The target is a bacterial MobA/VirD2-like nuclease domain-containing protein: MKGMNRIKRGTGFRGALDYVFGRDAAHKDEPGELIGGNMSGTDVRQLSREFAAVRALRPDIGKPVWHNSLRLPAGETLPPERWKTLCDDYMQRMGFTPDHPRCYVMHNDAQGQHIHVLASRVSATGAV

The starting design is an 81-residue minibinder: DDDSEEYEEELDKLIEKMMKISRKFLFKMYRKAGKSKKFMTEALRVFVGVLEKMVKKGKSLEQIVKEARKRVKELLKLFLQ

Computed backbone of the complex, before any changes:
């Protein structure tokens, strides 16, 4: 598993969602597939609104976006169910509780399979 | 959905405004629910769902907040059964 040291914090959920789903103009990979998380939305629009609701509980947090990209070695893949289980365990190990919103977006490209974990540092109760 | 990125950003700002207006109410309900994180997660989903539905019907922010709070109170009653 590569990329565990590629954690980034950011200021905007909509921009981060556009990036991880491959919707910005610079991202030429095939569109990402939502394969897991704990959110009820299924697209960038719905997910952005869910993140915004949680963000509003702690407007003092300047960088509420947490992003980590994980890549498998070339030629290796996991089924989405296995990715979901792995990402759920990883989030727990990184200190996120079940009420921190997160979504997992899977990509397959020429360099192999990778996943974007996009999460809120603010929980549904306002904890960080 | 050619109303596009600017419209969706305005909707995100609208939900943030609704949540700021209702933060004290939401934490009051959270405490009445025994500080259940599950309740609070569902309450936030109610707020988002009500906003999405009523914005499409042309309702004002005041109307949306009133309905969202009503639904969260109903959620609390079900949660405490």
């Amino acid at each position: 598993m590569k990329g565990m040291n590629r954690i980034k914090r950011g200021t905007g959920f909509r921009g981060a969602l556009d990036y991880v789903f491959g919707r910005d103009a610079a991202h030429k990979d095939e569109p990402g597939e939502l394969i897991g998380g704990n959110m009820s939305g299924t697209d960038v629009r719905q997910l952005s609104r869910e993140f915004a609701a949680v963000r509003a509980l702690r407007p003092d947090i300047g960088k509420p976006v947490w992003h980590n990209s994980l890549r498998l070695p070339a030629g290796e893949t996991l089924p989405p169910e296995r990715w979901k289980t792995l990402c759920d365990d990883y989030m727990q190990r990184m200190g996120f509780t079940p009420d921190h919103p997160r979504c997992y977006v899977m990509h397959n490209d020429a360099q192999g399979q990778h996943i974007h974990v996009l999460a809120s540092r603010v929980s549904a109760t306002g904890a960080v | 959905d050619d109303d596009s990125e600017e419209y969706e950003e305005e909707l995100d700002k609208l939900i943030e405004k609704m949540m700021k207006i209702s933060r004290k109410f939401l934490f009051k309900m959270y405490r009445k629910a025994g500080k259940s994180k599950k309740f609070m997660t569902e309450a936030l989903r109610v707020f988002v769902g009500v906003l999405e539905k009523m914005v499409k019907k042309g309702k004002s922010l005041e109307q949306i907040v009133k309905e969202a709070r009503k639904r969260v109170k109903e959620l609390l009653k079900l949660f405490l059964q």

The target site centres on a helical stretch from R45 to L57, where charged and polar side chains give way to alanines and leucine. R14 lies nearby, as do loops carrying S40, P59, D99, A124 and T125. The binder meets this surface with its first two helices.

All structures and binding changes here are computed predictions, not measurements. Each trial makes replacements in the parent sequence, the best binder up to that point.

## Trial 1: E9Y/M40W

Binder E9, in helix 1, grazes target R14, and M40, in helix 2, rests on target T125. What does E9Y/M40W do to binding?

Predicted binding falls sharply, and the binder cannot be placed reliably. Tryptophan may be too bulky beside the target loop, though either replacement could be responsible.

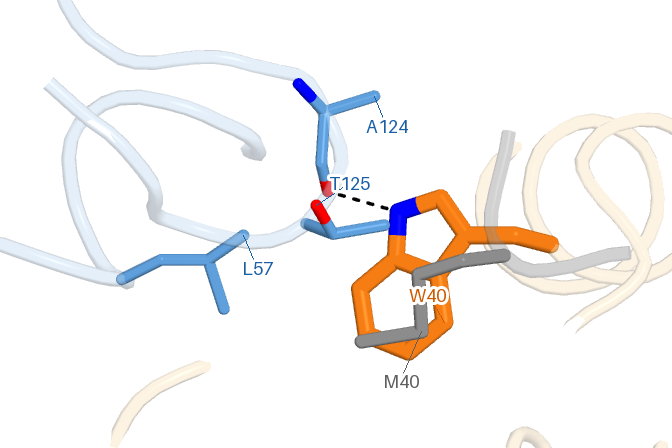
M40W near target L57, A124 and T125, with the old side chain gray, the new one orange and target residues blue. Throughout, dashed lines are the polar contacts of just the one model drawn; only those that persist from model to model count as bonds in the text.

## Trial 2: R23W

Binder R23 lies against target L57 from helix 1. Does R23W cost us anything?

Yes, a great deal of predicted binding, and no dependable pose remains. Tryptophan might seem a natural partner for leucine, but its rigid ring probably cannot fit where a flexible arginine does.

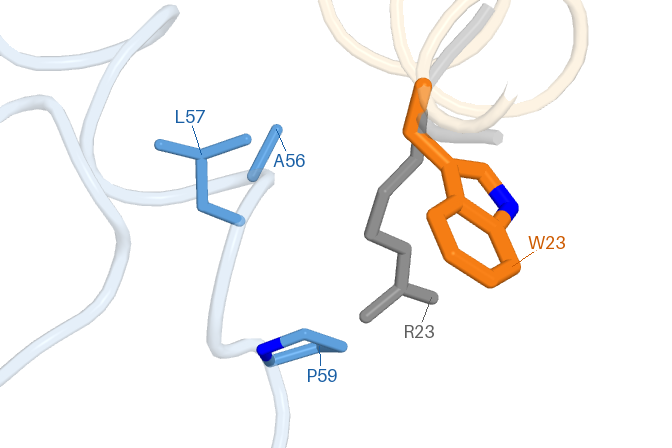
R23W with target A56, L57 and P59.

## Trial 3: E16G

Binder E16, in helix 1, only brushes target A52, R55 and A56. How should E16G rank against the parent sequence?

About level in predicted binding, so the parent stays. Glycine keeps a faint contact with A56, and the glutamate apparently contributes little at this stage.

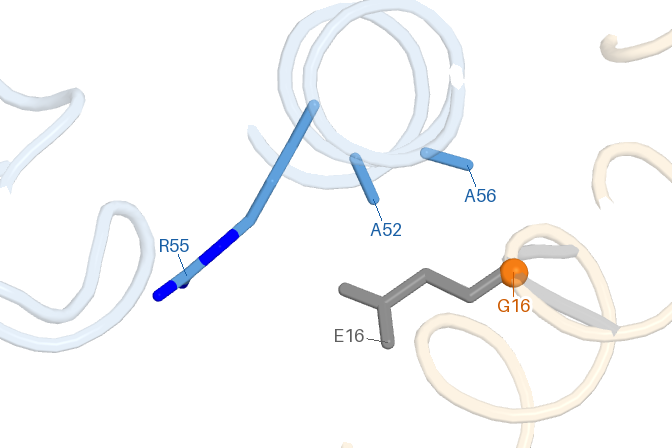
E16G with target A52, R55 and A56.

## Trial 4: E8Q

Binder E8, in helix 1, touches target R14 and R45 and forms salt bridges with target R45 and R49. Would E8Q tighten or loosen the grip?

It is predicted to tighten it, and E8Q joins the parent sequence. Glutamine stays against target R45 and hydrogen-bonds to R49, while binder D3 gains a salt bridge and a backbone hydrogen bond to target R45. A neutral amide may suit this spot because it leaves that arginine free to pair with D3.

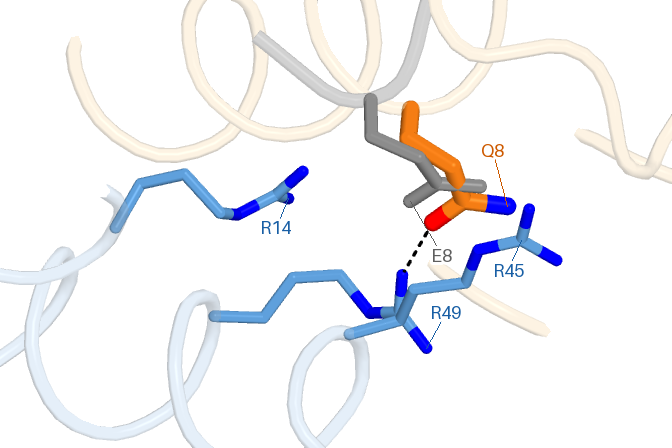
E8Q with target R14, R45 and R49.

## Trial 5: F27I

Binder F27, in helix 1, spans target L57 and T125. Does F27I make the binder bind better?

No, predicted binding is far worse. Isoleucine makes no lasting contact with the target. It is hydrophobic too, but probably lacks the ring's reach.

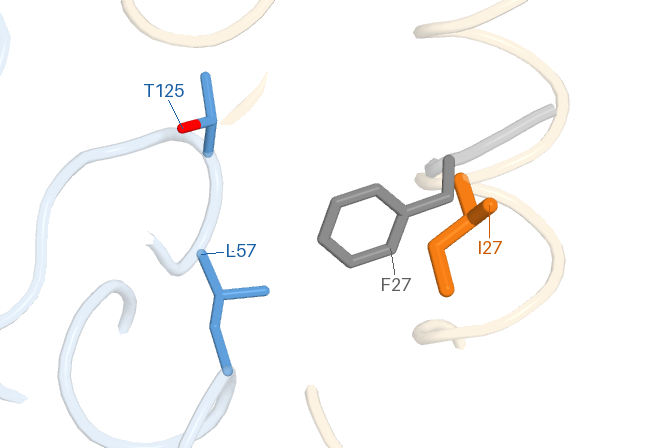
F27I with target L57 and T125.

## Trial 6: K37Y

Binder K37, in helix 2, sits against target D99 and T125. What is the consequence of K37Y?

A large drop in predicted binding. Tyrosine contacts target N38, P98 and D99, but binder M40 loses target T125, and distant hydrogen bonds from binder D3 and D12 disappear. The ring seems to shift the whole binder, and it also removes a positive charge beside an aspartate.

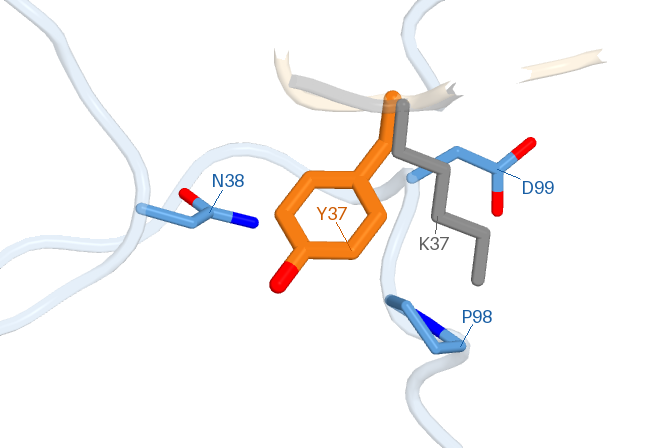
K37Y with target N38, P98 and D99, the old binder laid onto the new pose.

## Trial 7: L44Q/V48I

In binder helix 2, L44 touches target A124, while V48 just reaches target R49 and A53. Is there a price for L44Q/V48I?

No, the design gains predicted binding, and both replacements are carried forward. Q44 hydrogen-bonds to the backbone of target A124, and I48 nestles against target R49, E50 and A53. Some contacts with target L57 and T125 fade, but the new bond and fuller packing plausibly outweigh them. The trial cannot divide the credit.

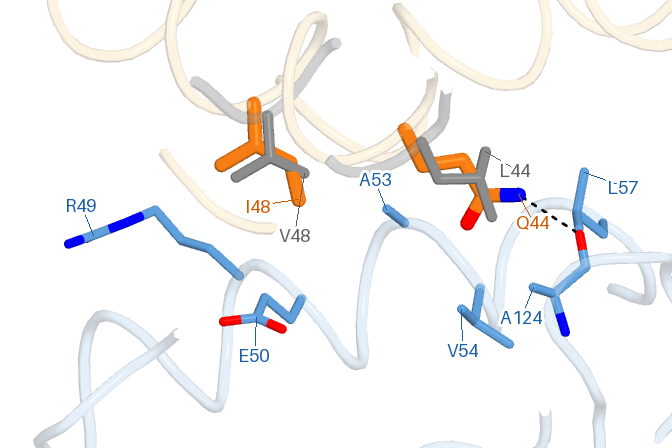
L44Q/V48I with target R49, E50, A53, V54, L57 and A124.

## Trial 8: D2E

Binder D2, in the opening loop, has no regular partner on the target. Where does D2E rank?

Level with the parent in predicted binding, and it is not kept. The longer acid only skims target R45, presumably too lightly to matter.

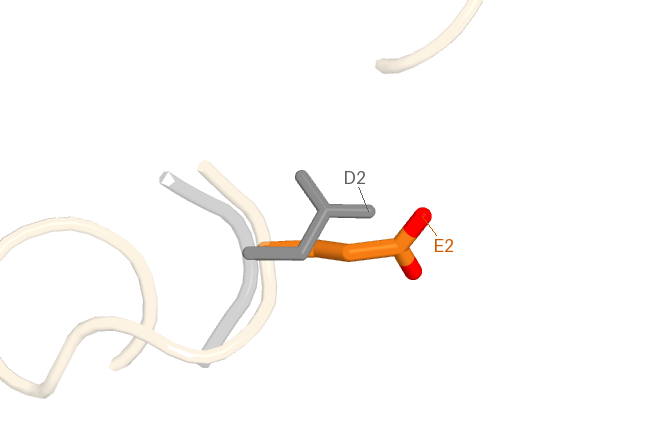
D2E, with no target residue close enough to be drawn.

## Trial 9: D12P

Binder D12, in helix 1, hydrogen-bonds to target S48 and lies against S48 and A52. Would D12P strengthen or weaken the hold?

It weakens the predicted hold greatly. Proline hardly meets either residue, and binder E5 loses its salt bridges to target R14 and R45. Besides dropping the hydrogen bond, proline probably distorts the helix, since it has no backbone NH to donate.

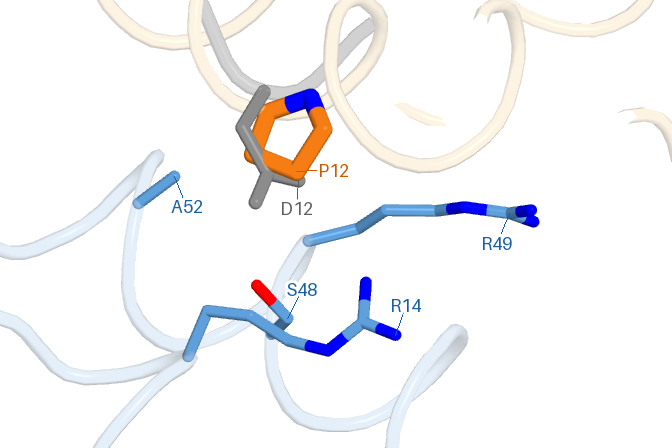
D12P with target R14, S48, R49 and A52.

## Trial 10: Y7E/Q44L/E67K

Binder Q44 bonds to the backbone of target A124, while Y7 in helix 1 and E67 in helix 3 stay clear of the target. Does Y7E/Q44L/E67K improve binding?

No, predicted binding drops steeply. Leucine touches A124 but cannot make the hydrogen bond, and E7 and K67 find no partners. This points to a role for glutamine at 44, though the other replacements could affect the binder's own fold.

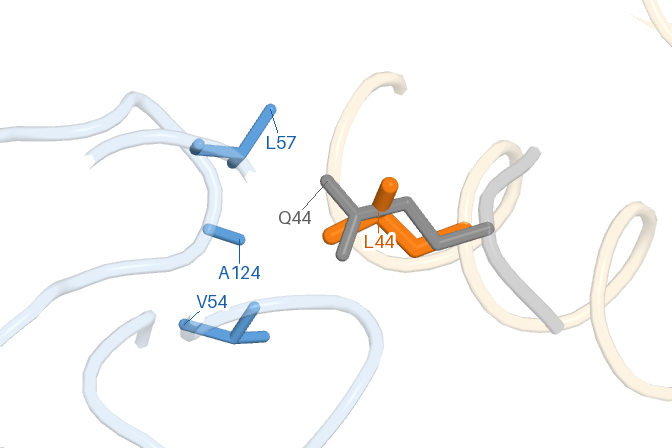
Q44L with target V54, L57 and A124.

## Trial 11: R45I

The binder's R45, in helix 2, touches target S40 and hydrogen-bonds to the backbone of target N38. What follows from R45I?

Predicted binding is essentially unaltered, and the parent stays. Isoleucine leans on target E50 instead, and binder K20 picks up target P59. The arginine's contacts appear to be replaceable.

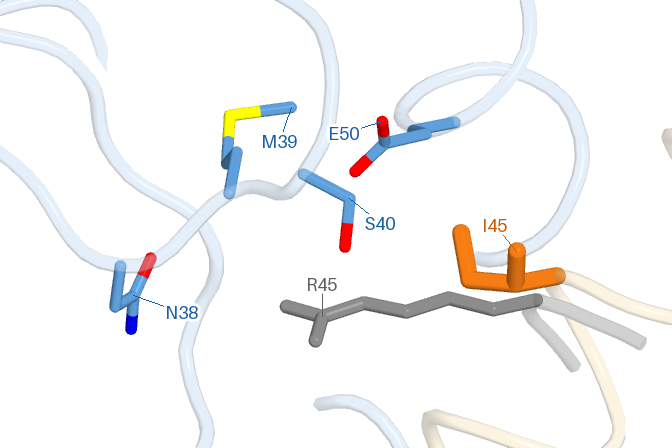
Binder R45I with target N38, M39, S40 and E50.

## Trial 12: E9K/M18A/L51T

Binder E9 and M18, in helix 1, and L51, in helix 2, make no persistent target contacts in the current parent. Does E9K/M18A/L51T sacrifice any binding?

No, predicted binding improves, and all three enter the parent sequence. The new residues do not engage the target either. Elsewhere, binder E16 gains a salt bridge to target R55 and M19 regains target L57, while a few other contacts lapse. The helices may settle differently, but the contacts do not reveal which replacement helps.

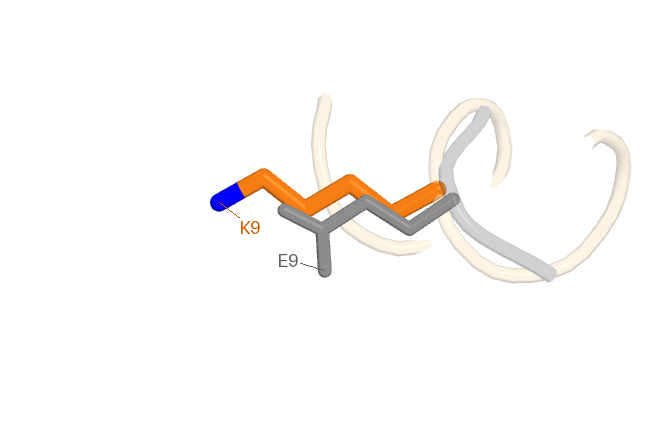
E9K, with no target residue near enough to be drawn.

## Trial 13: D3E

Binder D3, in the opening loop, holds target R45 by a salt bridge and a backbone hydrogen bond. How does D3E compare with the parent?

The two are predicted to bind about equally, so D3 stays. Glutamate keeps the backbone bond without the salt bridge, suggesting that this charge pair is dispensable.

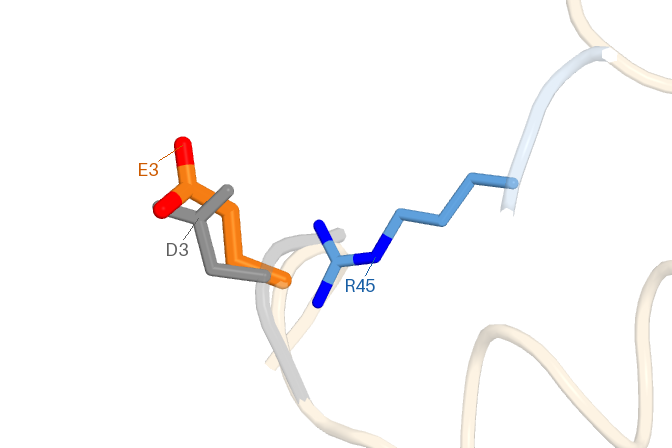
D3E with target R45.

## Trial 14: I48V/E52D

In binder helix 2, I48 contacts target R49, E50 and A53, and E52 forms a salt bridge with target R49. Would I48V/E52D make the grip firmer or looser?

Looser, the prediction says. Aspartate preserves the salt bridge, but valine keeps only R49. Lost packing is the likelier cause, although the shorter acid may contribute.

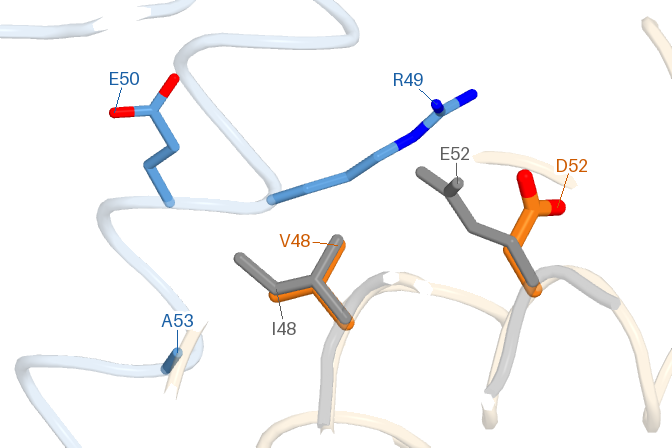
I48V/E52D with target R49, E50 and A53.

## Trial 15: Q44N/E52H

Binder Q44 touches target A53 and bonds to the A124 backbone, while binder E52 pairs with target R49. Is Q44N/E52H a better binder?

No, it is predicted to be much worse, with no trustworthy placement on the target. Asparagine may be too short to reach the backbone, and histidine lacks the negative charge that complements R49. Either could account for the loss.

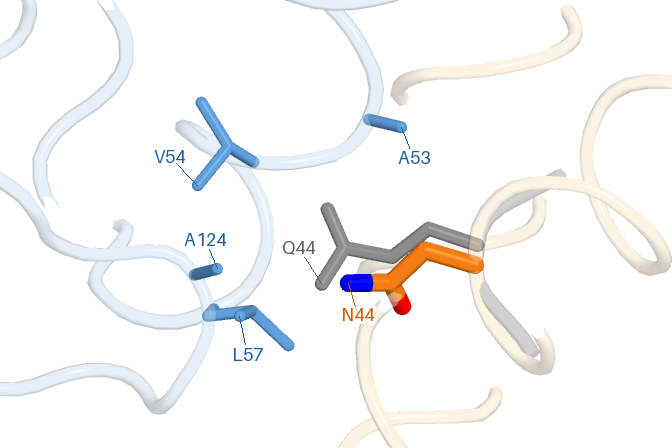
Q44N with target A53, V54, L57 and A124, the variant laid onto the earlier design's pose.

## Trial 16: Q8M/L11F

Binder Q8 touches target R45 and hydrogen-bonds to target R49, which binder L11 also contacts from helix 1. What effect does Q8M/L11F have?

Predicted binding is reduced. Methionine lies along target R14 and R45 without the bond to R49, and phenylalanine still touches R49. Binder D3 and E5 each lose a polar link to target R45. Extra hydrophobic bulk seems a poor trade among these arginines, though neither replacement is tested alone.

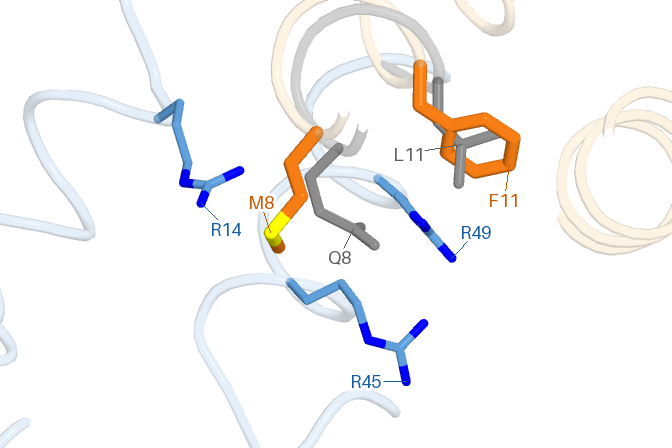
Q8M/L11F with target R14, R45 and R49.

## Trial 17: D12T/F27L/Y30H

Along binder helix 1, D12 hydrogen-bonds to target S48, F27 rests on target L57, and Y30 meets target T125. Does D12T/F27L/Y30H cost any binding?

Yes, the predicted loss is large. Threonine gives up the S48 bond, leucine leaves L57 and scarcely reaches T125, and histidine keeps T125. Binder E16 also loses target R55. The result echoes the earlier losses at 12 and 27, but blame cannot be assigned to one replacement.

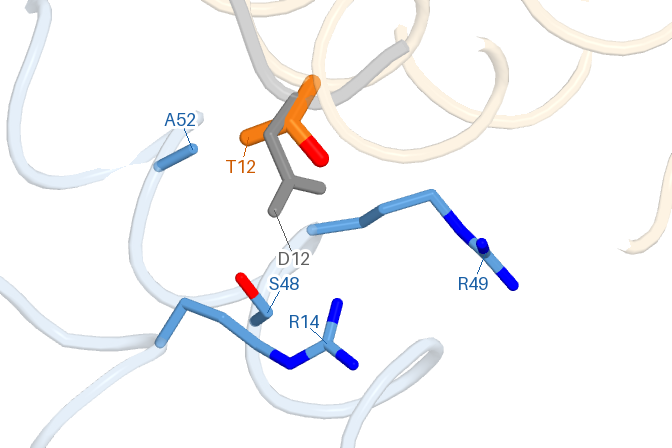
D12T with target R14, S48, R49 and A52.

## What this target wants

The best design carries E8Q/E9K/M18A/L44Q/V48I/L51T. It is predicted to bind far better than the start, with a confidently modelled interface: DDDSEEYQKELDKLIEKAMKISRKFLFKMYRKAGKSKKFMTEAQRVFIGVTEKMVKKGKSLEQIVKEARKRVKELLKLFLQ

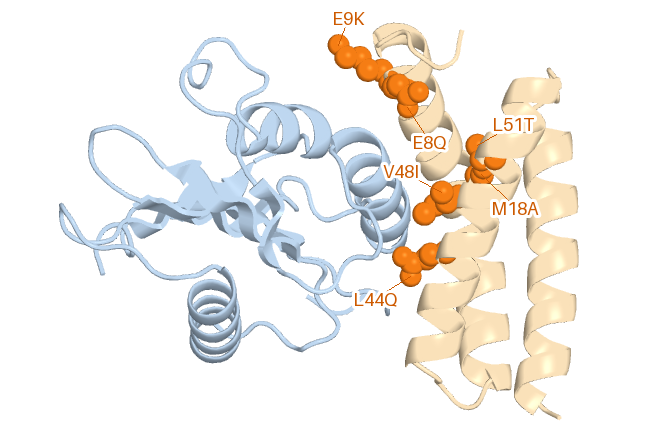
The final complex, with the target pale blue, the binder pale orange and side chains that differ from the start as orange spheres.

At the arginine-rich end of the site, the predictions favor polar partners: a neutral glutamine at binder position 8, aspartate at 12 for target S48, and an acid at 52 for target R49. More salt bridges are not automatically better.

Around target A53 and L57, they favor close, well-sized packing from binder I15, M19, F27 and I48, although 15 and 19 are never varied. Glutamine at 44 appears to offer the right length and chemistry for the backbone of target A124. Long, flexible side chains suit binder positions 23 and 37, where the final model has R23 bonding to the target L57 backbone and K37 pairing with target D99.

The predictions argue against aromatic rings at binder positions 23 and 37, proline at 12 and smaller aliphatic residues at 27. Less certainly, they disfavor tryptophan at 40 and shorter side chains at 44 and 48. Binder positions 2, 3, 16 and 45 tolerate the replacements tried, and positions away from the interface deserve attention, since changing them can improve the modelled fit.